Biochemist: What catches my eye on this target is a lysine followed directly by an arginine on an exposed strand. The same site also has greasy helix residues and a proline-rich tail. The target is a bacterial ribosome-associated protein, possibly just one domain of it, and the starting binder is an antibody Fv with a heavy chain (HC) and a light chain (LC).
Target sequence: MTDEGAASGEPLRLDQFLKLSGVVDSGGHAKVLIQSGEVKVNGETETRRRRKLAGGETVELGGKRMTVPPQPL
Starting design: VH: EVQLQQSGPELVKPGASVKISCKASGYTFTKSPMNWVKQSPEKSLEWIGEMKPALGWATYNQNFKAKATLTVDQSSSTAYMQLKSLTSEDSAVYYCARAGLLRPDTVAYAMDVWGTGTTVTVSS VL: DIQMTQSPASLSASVGATVTITCRTSENVKNSLAWYQQRQGKSPQLLVYAASNLADGVPSRFSGSGSGTQYSLKINSLQSEDVARYYCQHLFTPPYTFGGGTQLEIK

Predicted complex (target, then binder):
Amino acid sequence: MTDEGAASGEPLRLDQFLKLSGVVDSGGHAKVLIQSGEVKVNGETETRRRRKLAGGETVELGGKRMTVPPQPL
Amino acid sequence: EVQLQQSGPELVKPGASVKISCKASGYTFTKSPMNWVKQSPEKSLEWIGEMKPALGWATYNQNFKAKATLTVDQSSSTAYMQLKSLTSEDSAVYYCARAGLLRPDTVAYAMDVWGTGTTVTVSS
Amino acid sequence: DIQMTQSPASLSASVGATVTITCRTSENVKNSLAWYQQRQGKSPQLLVYAASNLADGVPSRFSGSGSGTQYSLKINSLQSEDVARYYCQHLFTPPYTFGGGTQLEIK
Repeated sequence: MTDEGAASGEPLRLDQFLKLSGVVDSGGHAKVLIQSGEVKVNGETETRRRRKLAGGETVELGGKRMTVPPQPL
Repeated sequence: EVQLQQSGPELVKPGASVKISCKASGYTFTKSPMNWVKQSPEKSLEWIGEMKPALGWATYNQNFKAKATLTVDQSSSTAYMQLKSLTSEDSAVYYCARAGLLRPDTVAYAMDVWGTGTTVTVSS
Repeated sequence: DIQMTQSPASLSASVGATVTITCRTSENVKNSLAWYQQRQGKSPQLLVYAASNLADGVPSRFSGSGSGTQYSLKINSLQSEDVARYYCQHLFTPPYTFGGGTQLEIK
């Protein structure tokens, strides 16, 4: 079984998830959106760009809501 | 110019598998998710799933989880969809389509480039 | 899953008319809604994204509007080349479902 962290063995951070999901142009763009309060994790505003994501968590930015696939450890 | 060139038509027997290719050019393949869509002979469109190439992650419509497998080859900028255990209900035109970020100041997202289409005909 | 109800299923109008196609969603899609045109024998092409933004190269006689659960595509000054099938789609949360489509004809 392949986990969602195919780029690394570490859990993805919120900024990495947004960039690698193709919903922002860059890591810098992700940082600005997160730190300005535009991103929600599990329905709550998250301003920590290095927030680690687990499988089943939801990430919402503007007009998109995404669910993090399960990640085996 | 952004282009998605799909493999040619497939005529197959029930129970077989097919693998459809979608070769991308004109953009950075790993920056945009690739979507797959089925168009029935009755012209309805069904979203099959999305592949995020940078992550190697696929998200599937539940109705297609047992039918379709989405993969990518980053080195050739090619997305693939394999359909297995084919029946006559799988006869359709299949499209790949890039989902793109259309405005840099918002998350304005749409399937802005569609592939050429691949007709799959399952003989009964 | 978010259900998409597109109406009418077909319509026929004269060149120069104004027509409106509607798309209702079973829950708020936060303006993450697109419209596509598919001419016979061709792949779909994007017309409108994020409910109201015209894609590059789309004639200004097309416009999108709406919010929440109700969205519309309007075609002013209908042209013969607008004969096509039209679809809405939400892109808010998977699955990214499509409306049933509207076949537009010129009479």

Structural biologist: That pair is Lys64 and Arg65, with acidic Glu60 close by. Numbers run sequentially along each chain. The structures are modelled, and the binding changes are a computer model's judgement of those modelled interfaces, not measurements. The starting design is our first reference, and a mutant replaces it only by ranking higher.

Biochemist: Take K31T in CDR-H1 together with Y109K in CDR-H3, both on the HC. How does that mutant do?

Structural biologist: Predicted binding is greatly reduced, so the reference stays. There, HC Tyr109 lies against the target's Lys64, while HC Lys31 only grazes Gly22 and Asp25. The mutant has no reliable modelled placement, so its new contacts can't be read. A second lysine facing Lys64 would probably repel it, but the two edits aren't separated.

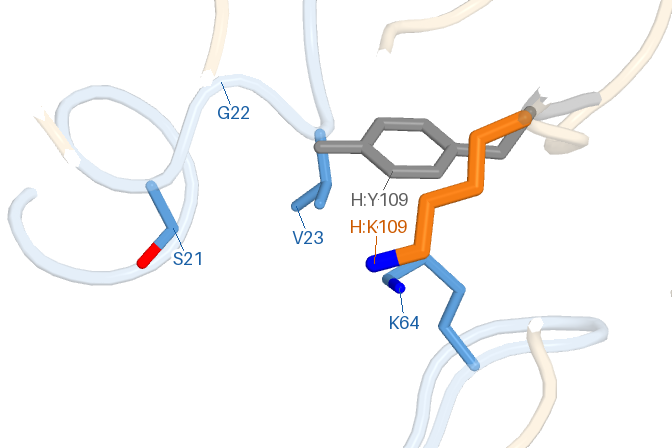
Close-up of HC Y109K laid onto the earlier design's pose, with the old side chain in gray, the new one in orange and the target's Ser21, Gly22, Val23 and Lys64 in blue. Only one of the repeated predictions is pictured each time, with dashes for its possible hydrogen bonds; the description keeps to bonds found in a majority of the models.

Biochemist: Next, L101Y in CDR-H3 of the HC, paired with F92I in CDR-L3 of the LC?

Structural biologist: This mutant ranks far lower in the predictions, and the reference is kept. HC Leu101 nestles against the target's Val23, Val24 and Asp25. LC Phe92 covers Glu60, Gly63, Lys64 and Arg65, and pairs backbone to backbone with Arg65. With both changed, the model finds no dependable pose. Lost hydrophobic fit may contribute, but neither edit can be blamed alone.

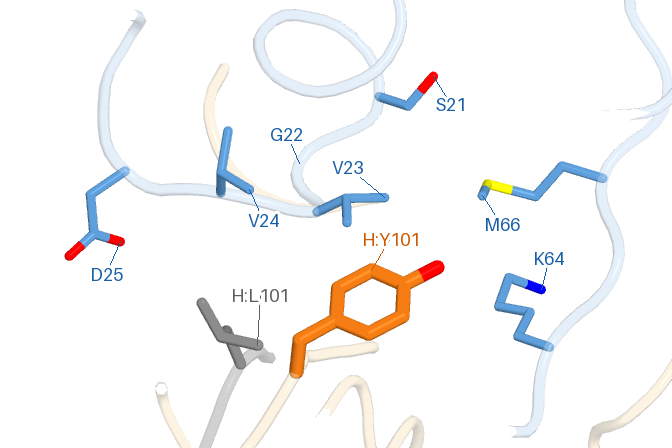
Close-up of HC L101Y with the target's Ser21, Gly22, Val23, Val24, Asp25, Lys64 and Met66.

Biochemist: And LC Phe92 on its own, as F92K?

Structural biologist: Predicted binding is reduced, and the reference holds. The backbone pairing with the target's Arg65 survives, but the aromatic packing on Glu60, Gly63, Lys64 and Arg65 disappears. The new lysine sits near Arg65, and like charges there are a likely reason for the drop.

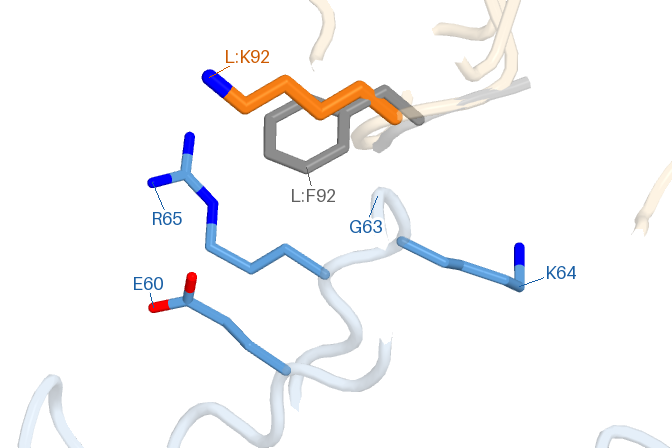
Close-up of LC F92K with the target's Glu60, Gly63, Lys64 and Arg65.

Biochemist: What about its neighbour in CDR-L3, LC T93L?

Structural biologist: Predicted binding falls sharply, leaving the reference in place. The side chain of LC Thr93 hydrogen-bonds to the backbone of the target's Arg65; leucine can only pack on that residue. Losing the polar contact probably matters. Elsewhere, HC Pro33 gains Gly22, while HC Leu101 loses Val24 and LC Phe92 loses Glu60.

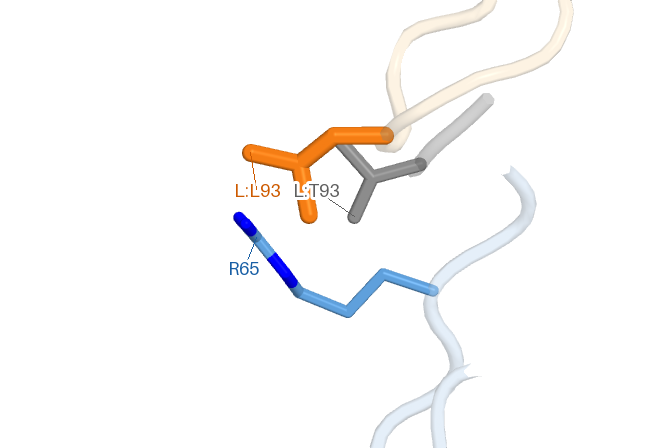
Close-up of LC T93L with the target's Arg65.

Biochemist: In CDR-H3, does HC V107I change anything?

Structural biologist: Predicted binding is essentially unchanged, so the edit isn't carried forward. Valine packs on the target's Leu61, and isoleucine does the same while also reaching Gly62. The two side chains are similar in size and greasiness, which plausibly explains the tie.

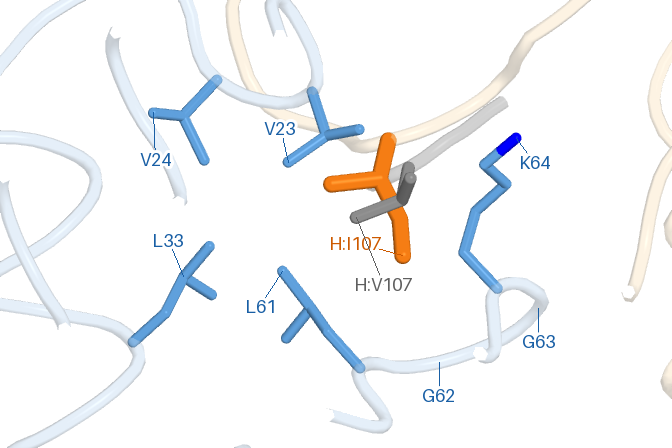
Close-up of HC V107I with the target's Val23, Val24, Leu33, Leu61, Gly62, Gly63 and Lys64.

Biochemist: Now L55R in CDR-H2 of the HC, with S32Y in CDR-L1 of the LC?

Structural biologist: It ranks far lower by prediction, and the reference remains. HC Leu55 packs on the target's Leu12 and Leu20; LC Ser32 packs on Gly63 and hydrogen-bonds to its backbone. The mutant's pose is too uncertain to interpret. Arginine looks a poor match for two leucines, though the tyrosine could be equally at fault.

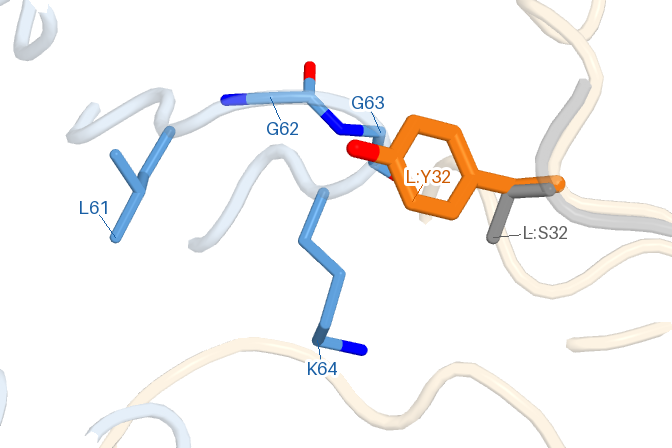
Close-up of LC S32Y laid onto the earlier design's pose, with the target's Leu61, Gly62, Gly63 and Lys64.

Biochemist: HC W57T, also in CDR-H2?

Structural biologist: Predicted binding is much reduced; the reference stands. HC Trp57 spreads over the target's Leu12, Phe17, Val68 and Pro69. With threonine, no trustworthy placement emerges. The small side chain probably can't replace that broad aromatic surface.

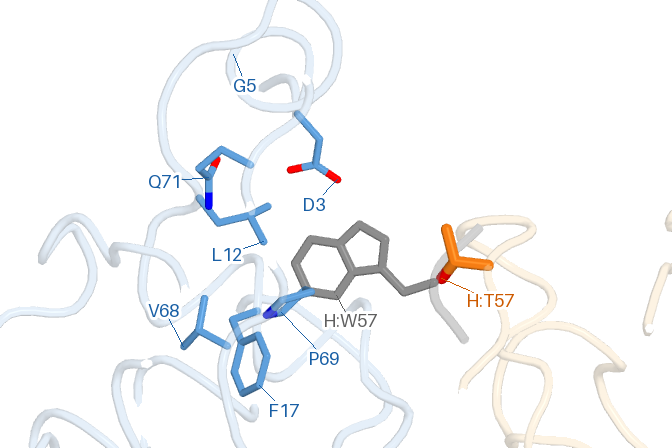
Close-up of HC W57T with the target's Asp3, Gly5, Leu12, Phe17, Val68, Pro69 and Gln71.

Biochemist: Over in CDR-L1, LC K30Y?

Structural biologist: The mutant drops far down the predicted ranking, and we keep the reference. LC Lys30 forms a salt bridge with the target's Glu60. Tyrosine has no positive charge to offer in return, a likely cost, and the modelled pose is again unreliable.

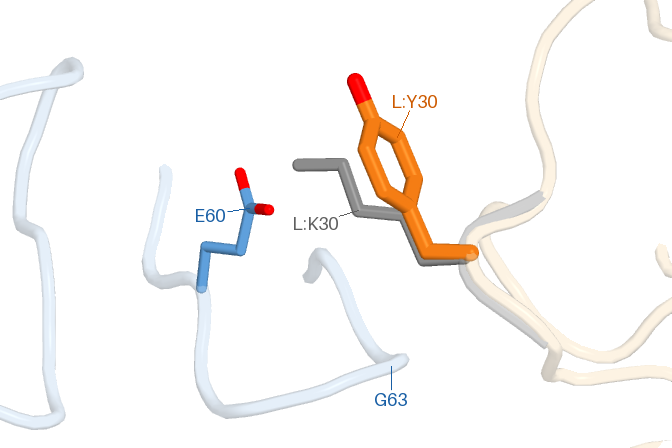
Close-up of LC K30Y laid onto the earlier design's pose, with the target's Glu60 and Gly63.

Biochemist: Then LC K30F combined with LC T93R?

Structural biologist: Predicted binding is reduced, so nothing is carried forward. Phenylalanine gives up the salt bridge to the target's Glu60 and makes only slight contact with Gly63. Arginine replaces threonine's hydrogen bond to the Arg65 backbone with a like charge near Arg65. LC Phe92 also loses Glu60. Both changes look unfavorable on charge grounds, but their shares can't be divided.

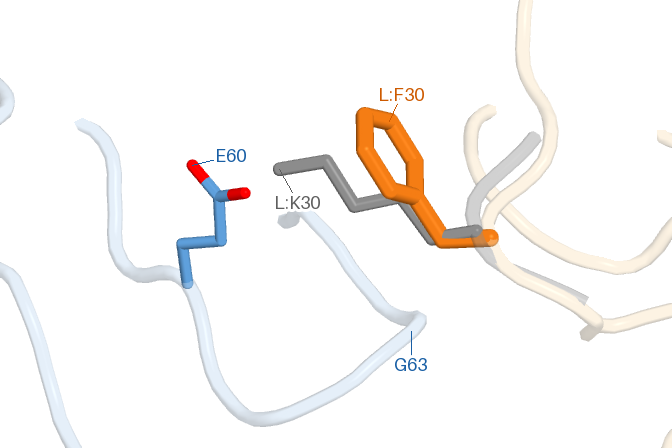
Close-up of LC K30F with the target's Glu60 and Gly63.

Biochemist: HC K52R in CDR-H2 keeps the charge. Does it keep the binding?

Structural biologist: Not in the predictions: it ranks lower, and the reference is retained. Both lysine and arginine pack on the target's Ser21. The one listed loss is next door, where HC Ala54 no longer touches Leu20. Arginine's bulk may disturb that spot, but the contacts only partly explain the result.

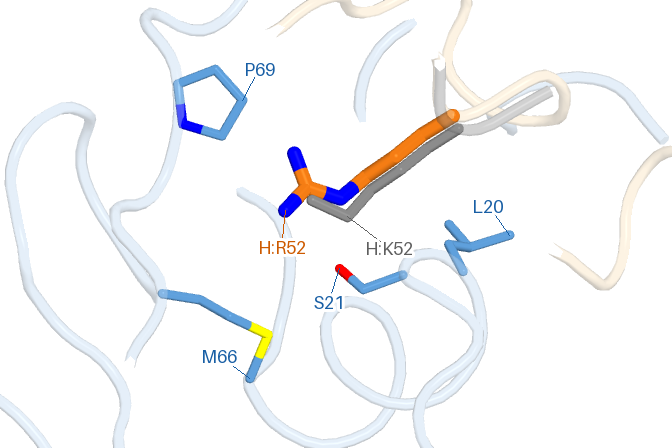
Close-up of HC K52R with the target's Leu20, Ser21, Met66 and Pro69.

Biochemist: Back in CDR-H3, HC P104R?

Structural biologist: Predicted binding is improved, and this mutant becomes the new reference. The backbone hydrogen bond from position 104 to the target's His29 is kept. The arginine side chain adds packing on His29 and Asp25 and a salt bridge with Asp25, so opposite charges are the likely gain. Around it, HC Pro33 gains Gly22, HC Val107 gains Leu33, and HC Tyr109 hydrogen-bonds to the Val23 backbone. HC Leu101 loses Val23, and LC Phe92 loses Glu60.

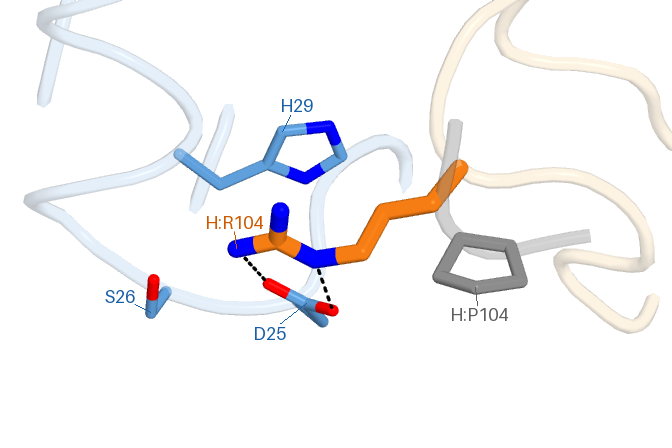
Close-up of HC P104R with the target's Asp25, Ser26 and His29.

Biochemist: With HC Arg104 in place, what does LC Y96E in CDR-L3 do?

Structural biologist: It ranks higher in the predictions and becomes the reference in turn. LC Tyr96 hydrogen-bonds to the target's Lys64; glutamate makes a salt bridge with the same lysine. A negative charge opposite a positive one plausibly accounts for the improvement.

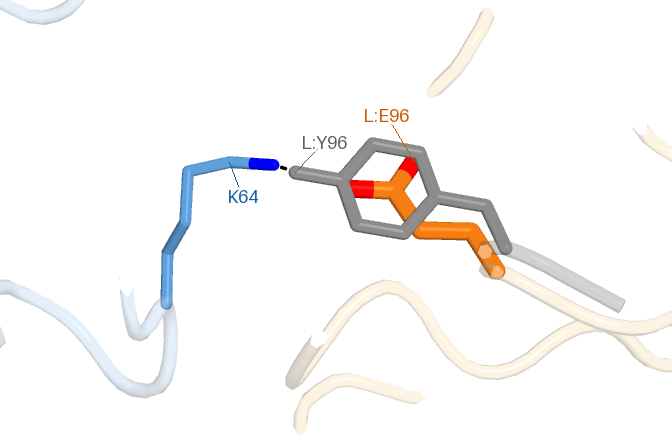
Close-up of LC Y96E with the target's Lys64.

Biochemist: HC position 31 again, this time alone, as K31N?

Structural biologist: Predicted binding is about the same, so the reference keeps its lysine. HC Lys31 makes only light contact with the target's Gly22 and Asp25, and asparagine touches only Gly22, just as lightly. HC Val107 picks up Gly62. With so little contact at position 31 in either case, a small effect is unsurprising.

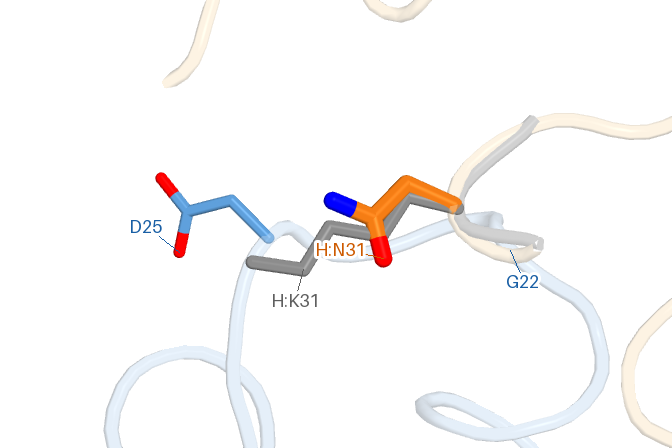
Close-up of HC K31N with the target's Gly22 and Asp25.

Biochemist: And a polar, uncharged residue at LC position 92, F92N?

Structural biologist: No real change in predicted binding, and the reference stays put. Asparagine loses phenylalanine's packing on the target's Gly63, Lys64 and Arg65, but its side chain hydrogen-bonds to the Gly63 backbone, and the backbone pairing with Arg65 persists. HC Glu50 gains a salt bridge with Lys64, while LC Ser32 loses its hydrogen bond to Gly63. Gains and losses seem to balance.

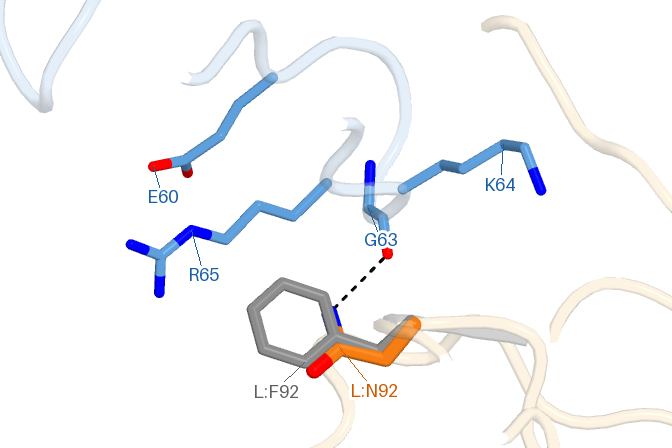
Close-up of LC F92N with the target's Glu60, Gly63, Lys64 and Arg65.

Biochemist: How about two HC edits together, W57Y in CDR-H2 and V107P in CDR-H3?

Structural biologist: Predicted binding is improved, and the double mutant becomes the reference. HC Trp57 packs on the target's Leu12, Phe17 and Pro69; tyrosine stays on Pro69 but shifts to Pro70 and Leu73. HC Pro107 keeps valine's contacts with Leu33 and Leu61. HC Lys52 gains a hydrogen bond to Ser21, and HC Leu55 gains Leu73. Tyrosine's aromatic ring suits this greasy tail, but the pair was not split, so the credit is shared.

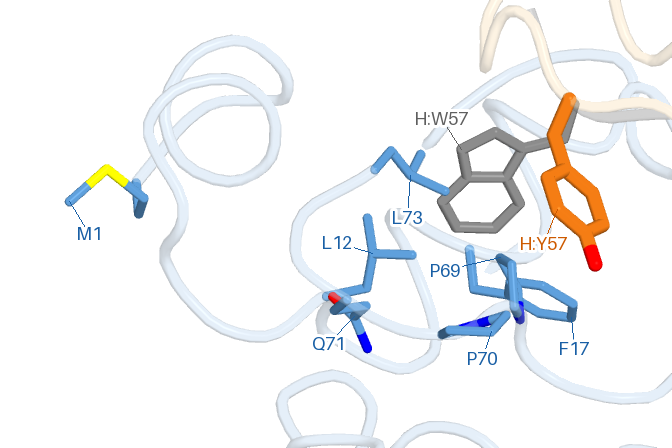
Close-up of HC W57Y with the target's Met1, Leu12, Phe17, Pro69, Pro70, Gln71 and Leu73.

Biochemist: So which design ends up on top?

Structural biologist: That last double mutant. It carries P104R, W57Y and V107P on the HC and Y96E on the LC, and its predicted binding is far better than the starting design's.
Final design: VH: EVQLQQSGPELVKPGASVKISCKASGYTFTKSPMNWVKQSPEKSLEWIGEMKPALGYATYNQNFKAKATLTVDQSSSTAYMQLKSLTSEDSAVYYCARAGLLRRDTPAYAMDVWGTGTTVTVSS VL: DIQMTQSPASLSASVGATVTITCRTSENVKNSLAWYQQRQGKSPQLLVYAASNLADGVPSRFSGSGSGTQYSLKINSLQSEDVARYYCQHLFTPPETFGGGTQLEIK

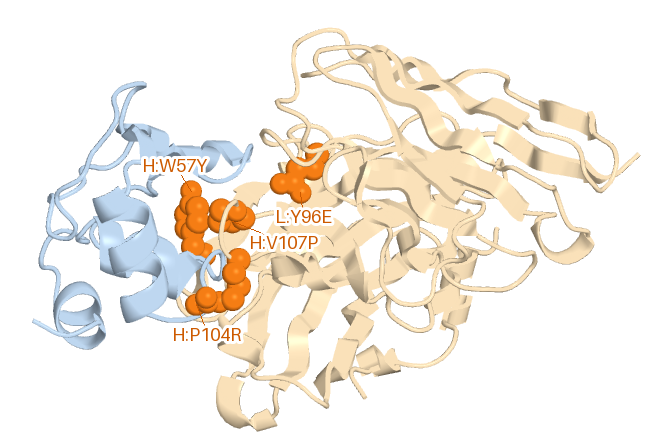
The whole final complex, with the target in pale blue, the binder in pale orange and the side chains that differ from the start as orange spheres.

Biochemist: What, then, does this target want from a binder?

Structural biologist: The predictions favor matching charges around a greasy core.

Opposite the target's Asp25, they favor arginine at HC 104. Opposite Lys64, they favor glutamate at LC 96, and opposite Glu60, lysine at LC 30, where both aromatic replacements rank lower, one of them alongside another edit.

For the greasy surface, HC 57 wants an aromatic side chain: threonine fares badly, while tyrosine does well alongside V107P. HC 107 accepts compact hydrophobic residues. Leucine at HC 55 and HC 101 fits its surroundings, though each was changed only in a pair. Lysine at HC 52 is preferred to arginine.

Near Arg65, threonine at LC 93 is the safest choice. LC 92 tolerates phenylalanine or asparagine, both of which keep the backbone pairing.

The main thing to avoid is added positive charge beside Lys64 and Arg65. Lysine at LC 92 ranks lower by itself; lysine at HC 109 and arginine at LC 93 point the same way, but less certainly, because each came with a second edit. Whether any of these designs truly binds remains unknown.